The target is the putative carboxylesterase BioH from Succinatimonas.

Target sequence: MNNKCLAVTRYGSPHGKPLCIIHGWGCDSSFLLPVAQMFRHRDVFLIDLPGYGMSKELKNIANSLEETSLALFKTLPKHCDVIAWSIGSIFTFKAANLTNSPIDKLVTICGTPRFPKDPNWPGVSYNFIMKCKSLLTPRRCNRLLKLFFRMQTEEILHGKNEFTILHSLLSQSEEIPFEVLTAGIEMMAYADVREDFTHIKIPCLHLFGRKDRFVPCALAQNMNINKMHQTYVFEHSAHSPYLTEPDLFYEKVSAFLEN

Starting binder sequence: GADIKVWLSEDGENKIVNVDGLIMIIPADKPDMIKRAYRRMKILLNYQDLTEEERKELLKEIKKALEKFERELKRLLS

A model of the two together, with the target as the first chain:
Amino acid sequence: MNNKCLAVTRYGSPHGKPLCIIHGWGCDSSFLLPVAQMFRHRDVFLIDLPGYGMSKELKNIANSLEETSLALFKTLPKHCDVIAWSIGSIFTFKAANLTNSPIDKLVTICGTPRFPKDPNWPGVSYNFIMKCKSLLTPRRCNRLLKLFFRMQTEEILHGKNEFTILHSLLSQSEEIPFEVLTAGIEMMAYADVREDFTHIKIPCLHLFGRKDRFVPCALAQNMNINKMHQTYVFEHSAHSPYLTEPDLFYEKVSAFLEN
Amino acid sequence: GADIKVWLSEDGENKIVNVDGLIMIIPADKPDMIKRAYRRMKILLNYQDLTEEERKELLKEIKKALEKFERELKRLLS
């Protein structure tokens, strides 16, 4: 059994309540530094998923939903809040459902327990995901990452500003192993943790962008299943509301976390 | 000067890098962690209230501290 914890970069105030931030596909925790900066009064834990960033040596578990979720669970400090971006939400839904979970409140940024659409579940088409998988090769993976981040920003006003920020972070970050990128695409294609999601017993706030091409905001209706789950749709944002509408993002998240 | 500390956790499972309260906790596995730690710190310092000159000087200190730690660890394991 894997006993290793994920790499953590702590930011902010060590006397504050812990706030853990989980990144998405094709990046590392540094991509969420704008969020960490908003909450620098908290004890922020920027966590790198297996195979990413400072957790690169754990790439051998990157293809396992269960091992990744358990590693995340073991990394979380007691009595923490979590902000999980995109695919990071899948692992967090599983961790939140484990016995003695340390998570007090959960915020998801453009997250979903299942990325592909079903007849009764909004999502991205399987054909699109499978096309991305087929194009993913060691030679082409950096180009595919750039395309992914450009697609995140094409539909929003001033989207070139967001793309410039994301591209700069990508160029400064460690290269992501090809097998880790492949594992992430396969996770998006095949993971389904909707059962885990329905059993979550902590307060959750699920955030969406109206213009998000990967996680449709229609999911807000599907994820608002009981009084523990709140949702909010950012009208001018796509996949990165914390970059597009930062003041409103802070207002909604801080109100939820501090209440 | 900046308060820069690099050490192993008590159980030896993690490397801990602390730069004025910016703490990285990294699984202790690979000899190239210095390059990765430095690269990560370079990004993090863009989110601190520092002038460009202060940032450059702090990066030099961080690099030295990380390289010193790596040399010390290699000596202890040899």

All structures and binding effects described here are predicted by computation, not measured.

## Mutant 1: position 44

What does p.Leu44Gln do in the binder's helix? Computed binding goes down, so the starting design remains the template, the best design so far. Leu44 rests against target Thr9 and Leu33, whereas the mutant cannot be placed reliably. A polar amide probably suits this partly nonpolar patch less well.

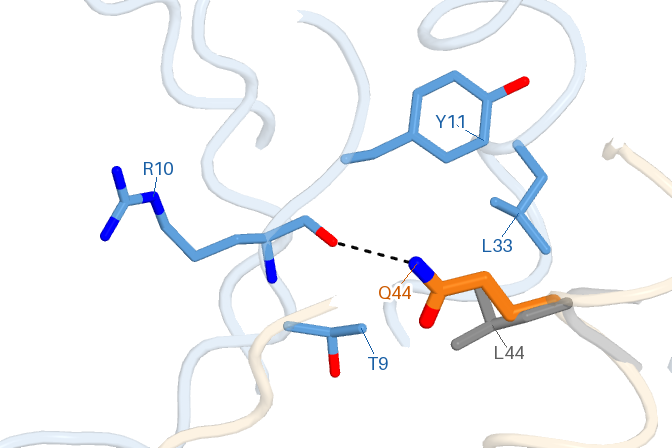
Replacement p.Leu44Gln, with the old side chain in gray, the new one in orange, and target Thr9, Arg10, Tyr11 and Leu33 in blue. The close-ups each come from a single predicted structure, whose polar contacts are dashed; the discussion ignores those that don't recur across predictions.

## Mutant 2: positions 27 and 40

How does p.Pro27Met/p.Arg40Met fare? It ranks about the same and is not kept. Either residue at strand position 27 touches target Ala7. In the helix, Arg40 forms salt bridges with target Asp28 and Asp48 and hydrogen bonds with Thr9 and Ser29, while methionine only lies against Thr9, Ser30 and Leu33. The binder shifts, and its backbone bond to target Arg10 passes from Ile23 to Ile25. This rearrangement may offset the lost polar contacts.

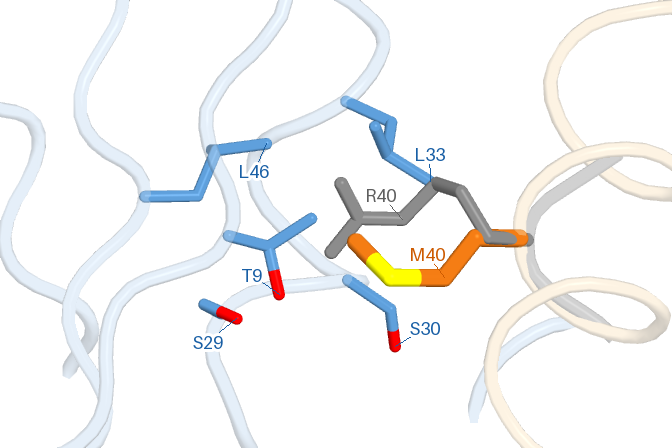
Replacement p.Arg40Met near target Thr9, Ser29, Ser30 and Leu33, with the old binder laid onto the new pose.

## Mutant 3: positions 23 and 48

What follows from adding two aromatic rings with p.Ile23Tyr/p.Gln48Phe? The mutant is a poorer predicted binder. In the template, strand residue Ile23 pairs backbone to backbone with target Arg10, and loop residue Gln48 grazes target Tyr11. The mutant has no dependable pose, so neither replacement can be singled out.

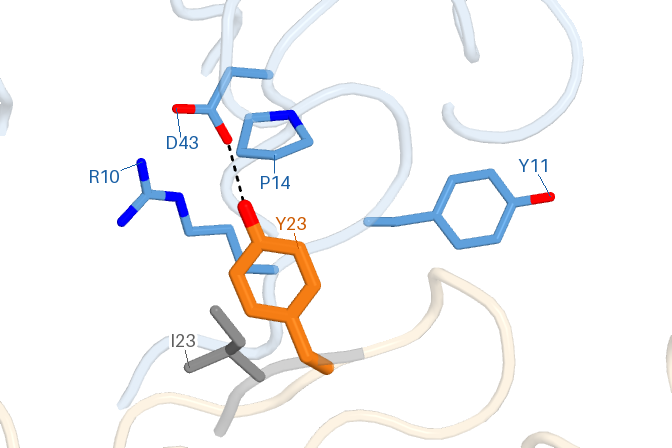
Replacement p.Ile23Tyr with target Arg10, Tyr11, Pro14 and Asp43.

## Mutant 4: positions 35 and 39

What happens when p.Lys35Asn/p.Arg39Leu removes two positive charges from the helix? Computed binding goes down sharply, and the binder's placement becomes uncertain. Lys35 has no stable target partner, but Arg39 lies against target Gln172 and Ser173 and forms a salt bridge with Glu174. Leucine cannot make that bridge, so losing the arginine is the likelier cause.

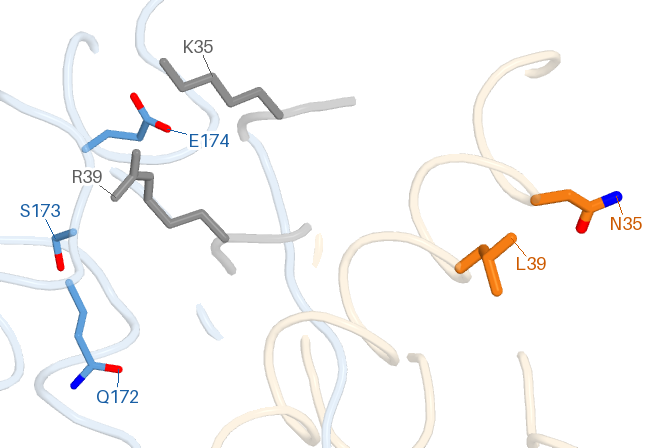
Replacements p.Lys35Asn/p.Arg39Leu, laid onto the earlier design's pose, beside target Gln172, Ser173 and Glu174.

## Mutant 5: position 24

How does p.Met24Leu affect the strand that pairs with the target? The mutant ranks better and becomes the template. Methionine touches target Thr9, while leucine reaches both Thr9 and Met54. Its branched, nonpolar tip seems to fit the space between them.

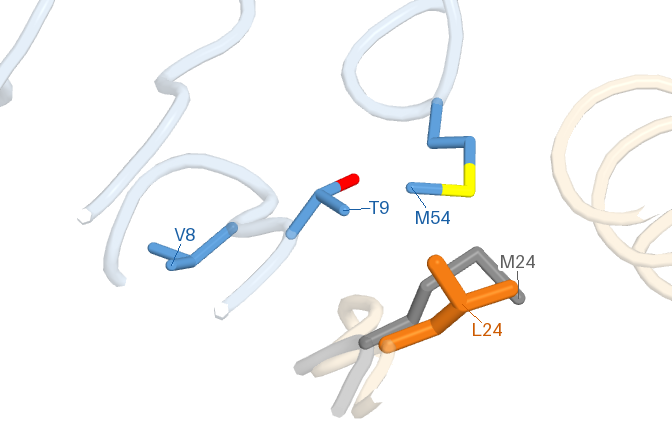
Replacement p.Met24Leu with target Val8, Thr9 and Met54.

## Mutant 6: position 30

What comes of p.Lys30Asn, in the loop after that strand? Computed binding goes up greatly, making this the new template. Lysine leans on target Glu57, whereas the shorter asparagine only brushes Glu57 and Met54, and binder Pro31 now meets Glu57. Binder Arg39 also trades its salt bridge with target Glu174 for a hydrogen bond to the Gln172 backbone. A shorter side chain may let the loop settle more comfortably.

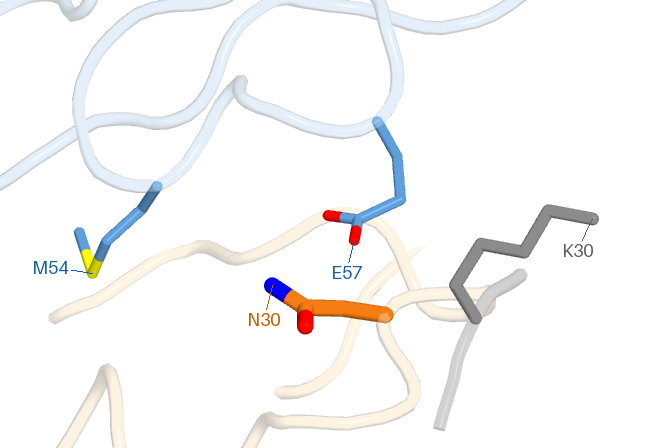
Replacement p.Lys30Asn beside target Met54 and Glu57.

## Mutant 7: positions 23 and 39

Where does p.Ile23Tyr/p.Arg39Tyr rank? It ranks far worse than the template. Tyr23 preserves the strand's contacts with target Arg10. Tyr39, however, hardly reaches target Gln172, giving up arginine's hydrogen bond there and its contacts with Ser173 and Glu174. Binder Pro31 also leaves target Glu57. The contacts point toward position 39, although neither replacement is tested alone.

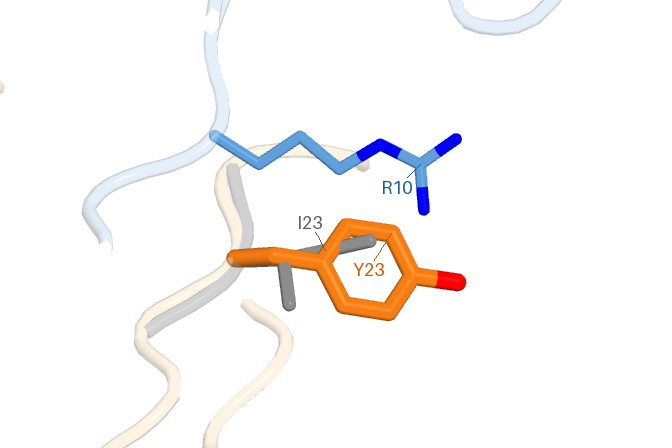
Replacement p.Ile23Tyr beside target Arg10.

## Mutant 8: positions 24 and 44

What is the effect of p.Leu24Ile/p.Leu44Val, which keeps both positions nonpolar? Computed binding goes down, and the template stays. On the strand, Ile24 retains target Met54 but loses Thr9. On the helix, Val44 retains target Leu33 and exchanges Thr9 for Tyr11. Neither position now covers Thr9, which may account for the drop.

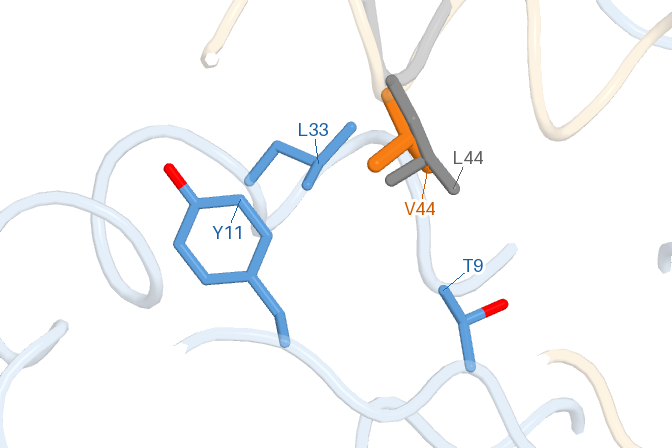
Replacement p.Leu44Val with target Thr9, Tyr11 and Leu33.

## Mutant 9: position 47

Does removing a hydroxyl from the helix with p.Tyr47Phe matter? Computed binding is essentially unchanged, and tyrosine stays. Phenylalanine loses the hydrogen bond to target Tyr11 but keeps Leu33 and Gln37 and adds Pro34 and Ile165. Binder Asp29 also loses its salt bridge to target Lys4. The added nonpolar contact may balance these losses.

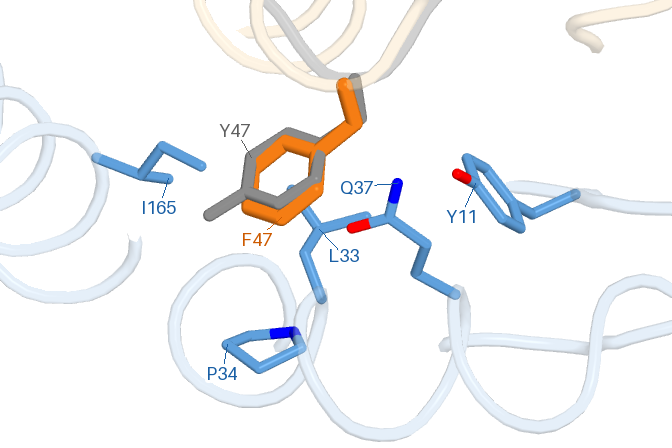
Replacement p.Tyr47Phe among target Tyr11, Leu33, Pro34, Gln37 and Ile165.

## Mutant 10: positions 35 and 48

How does p.Lys35Asn/p.Gln48Tyr compare? It ranks about level with the template and is set aside. Helix position 35 only skims target Glu174 with either residue. In the loop, Tyr48 meets target Tyr11 more fully than glutamine does, but binder Asp29 loses its bridge to target Lys4, and binder Arg39 its packing against target Glu174. The tolerance of Asn35 here supports position 39 as the cause of mutant 4's decline.

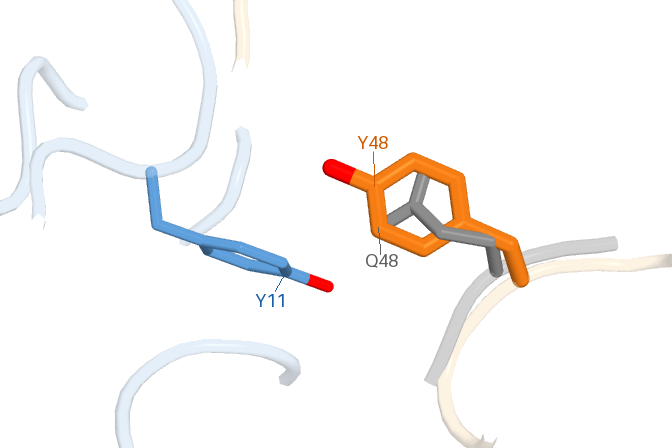
Replacement p.Gln48Tyr beside target Tyr11.

## Mutant 11: position 13

What does shortening an acidic loop residue with p.Glu13Asp do? Computed binding holds roughly steady, so the template is retained. Glu13 makes only glancing contact with target Lys4 in this template, and aspartate has no lasting partner. There appears to be little to lose here.

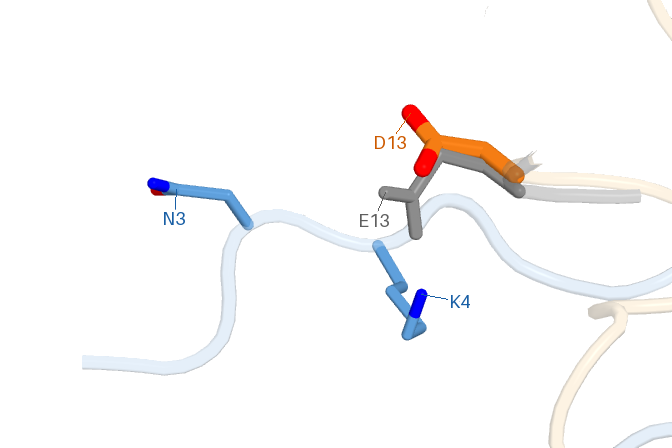
Replacement p.Glu13Asp near target Asn3 and Lys4.

## Mutant 12: positions 30 and 44

What results from p.Asn30Asp/p.Leu44Val? This is a better predicted binder, and both replacements enter the template. Loop residue Asp30 sits against target Glu57 despite their like charges. Helix residue Val44 again exchanges target Thr9 for Tyr11 while keeping Leu33, and binder Arg39 regains its salt bridge with target Glu174. That bridge may help outweigh the repulsion, but neither replacement can take sole credit.

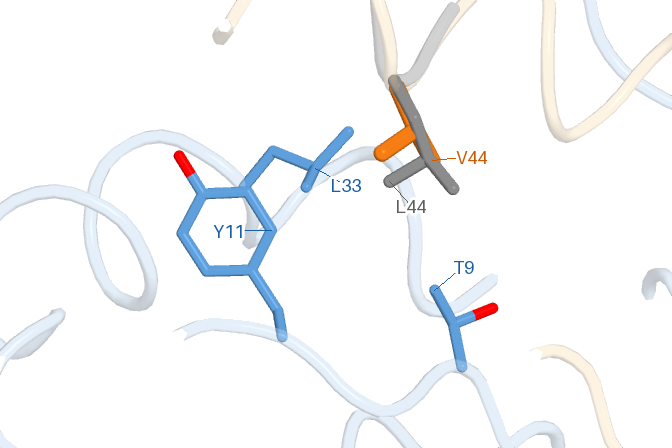
Replacement p.Leu44Val near target Thr9, Tyr11 and Leu33.

## Mutant 13: position 30

How does the loop respond to p.Asp30His? The mutant ranks worse, so aspartate stays. Histidine replaces the like-charge contact with a hydrogen bond to target Glu57, and binder Glu13 gains a salt bridge to target Lys4. These apparently favorable contacts do not explain the result.

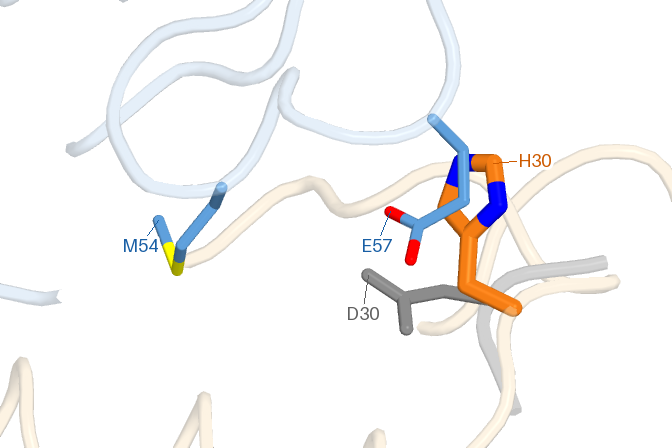
Replacement p.Asp30His with target Met54 and Glu57.

## Mutant 14: position 24

What happens when p.Leu24Phe puts a ring on the strand? The mutant is a far poorer predicted binder. Leucine spans target Thr9 and Met54, but phenylalanine keeps only Thr9. The binder moves, and its Arg39 loses contact with target Ser173, suggesting that the ring is too bulky for this space.

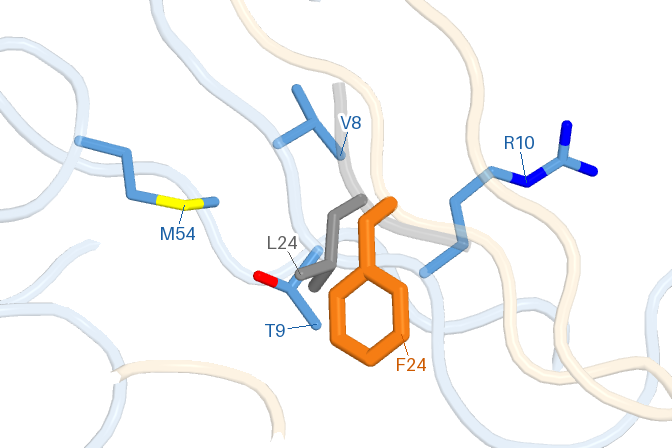
Replacement p.Leu24Phe with target Val8, Thr9, Arg10 and Met54.

## Mutant 15: position 24

What about p.Leu24Ile on its own? Computed binding goes down, and leucine is retained. As in mutant 8, isoleucine touches target Met54 but misses Thr9. The two side chains are the same size, but isoleucine branches closer to the backbone, so shape probably matters here as well as bulk.

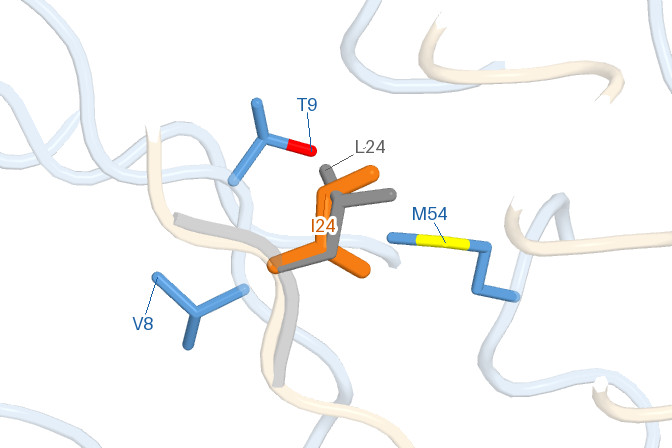
Replacement p.Leu24Ile with target Val8, Thr9 and Met54.

## Mutant 16: positions 22 and 33

How does p.Leu22Ile/p.Met33Phe fare? Computed binding goes up, and both replacements are kept. On the strand, Leu22 lies against target Tyr11, whereas Ile22 merely grazes target Arg10. Target Tyr11 also loses its packing with binder Tyr47 but gains a hydrogen bond with binder Gln48. Helix position 33 has no consistent target contact before or after. An adjustment within the binder is possible, but the contacts do not settle which replacement helps.

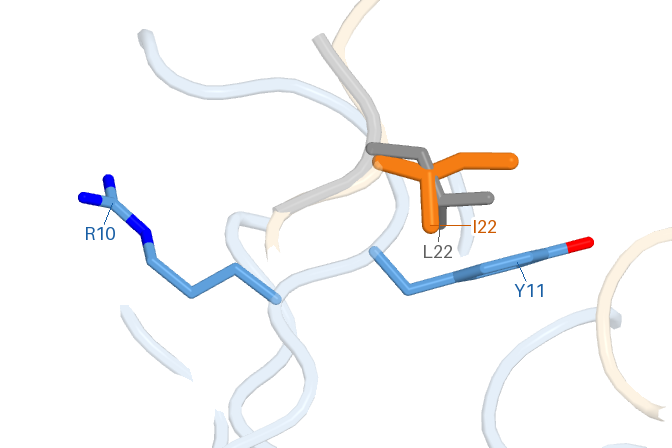
Replacement p.Leu22Ile beside target Arg10 and Tyr11.

## What the predictions favor

Mutant 16 is the best design overall and ranks far better than the start. It carries p.Leu22Ile/p.Met24Leu/p.Lys30Asp/p.Met33Phe/p.Leu44Val.

Final binder sequence: GADIKVWLSEDGENKIVNVDGIILIIPADDPDFIKRAYRRMKIVLNYQDLTEEERKELLKEIKKALEKFERELKRLLS

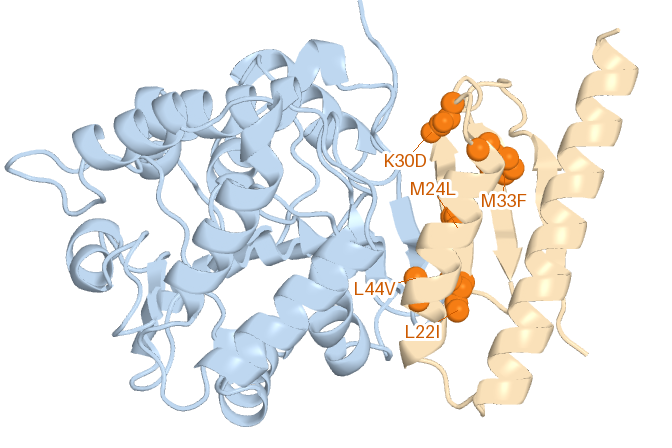
The whole final complex, with the target in pale blue, the binder in pale orange and side chains that differ from the start as orange spheres.

The predictions favor a binder that meets BioH with a strand and a helix. On the strand, Ile23 and Ile25 pair through their backbones with target Arg10 and Val8. Between them, leucine is preferred at position 24, the only residue tried there that touches both target Thr9 and Met54. In the following loop, the short asparagine and aspartate at position 30 feature in the better designs, so charge pairing with target Glu57 is a poor guide.

On the helix, the predictions favor Arg39, long and positively charged, beside target Gln172, Ser173 and Glu174. Binder Arg40 bridges to target Asp28 and Asp48, although a shifted mutant without it ranks similarly. Nonpolar Ile43 and Val44, with tyrosine or phenylalanine at position 47, cover the surface around target Ser30, Leu33 and Pro34.

The modelled results argue against glutamine at binder position 44, methionine, isoleucine or phenylalanine at 24, and lysine or histidine at 30. Replacing Arg39 or putting tyrosine at 23 also looks unfavorable, though that evidence comes only from paired replacements.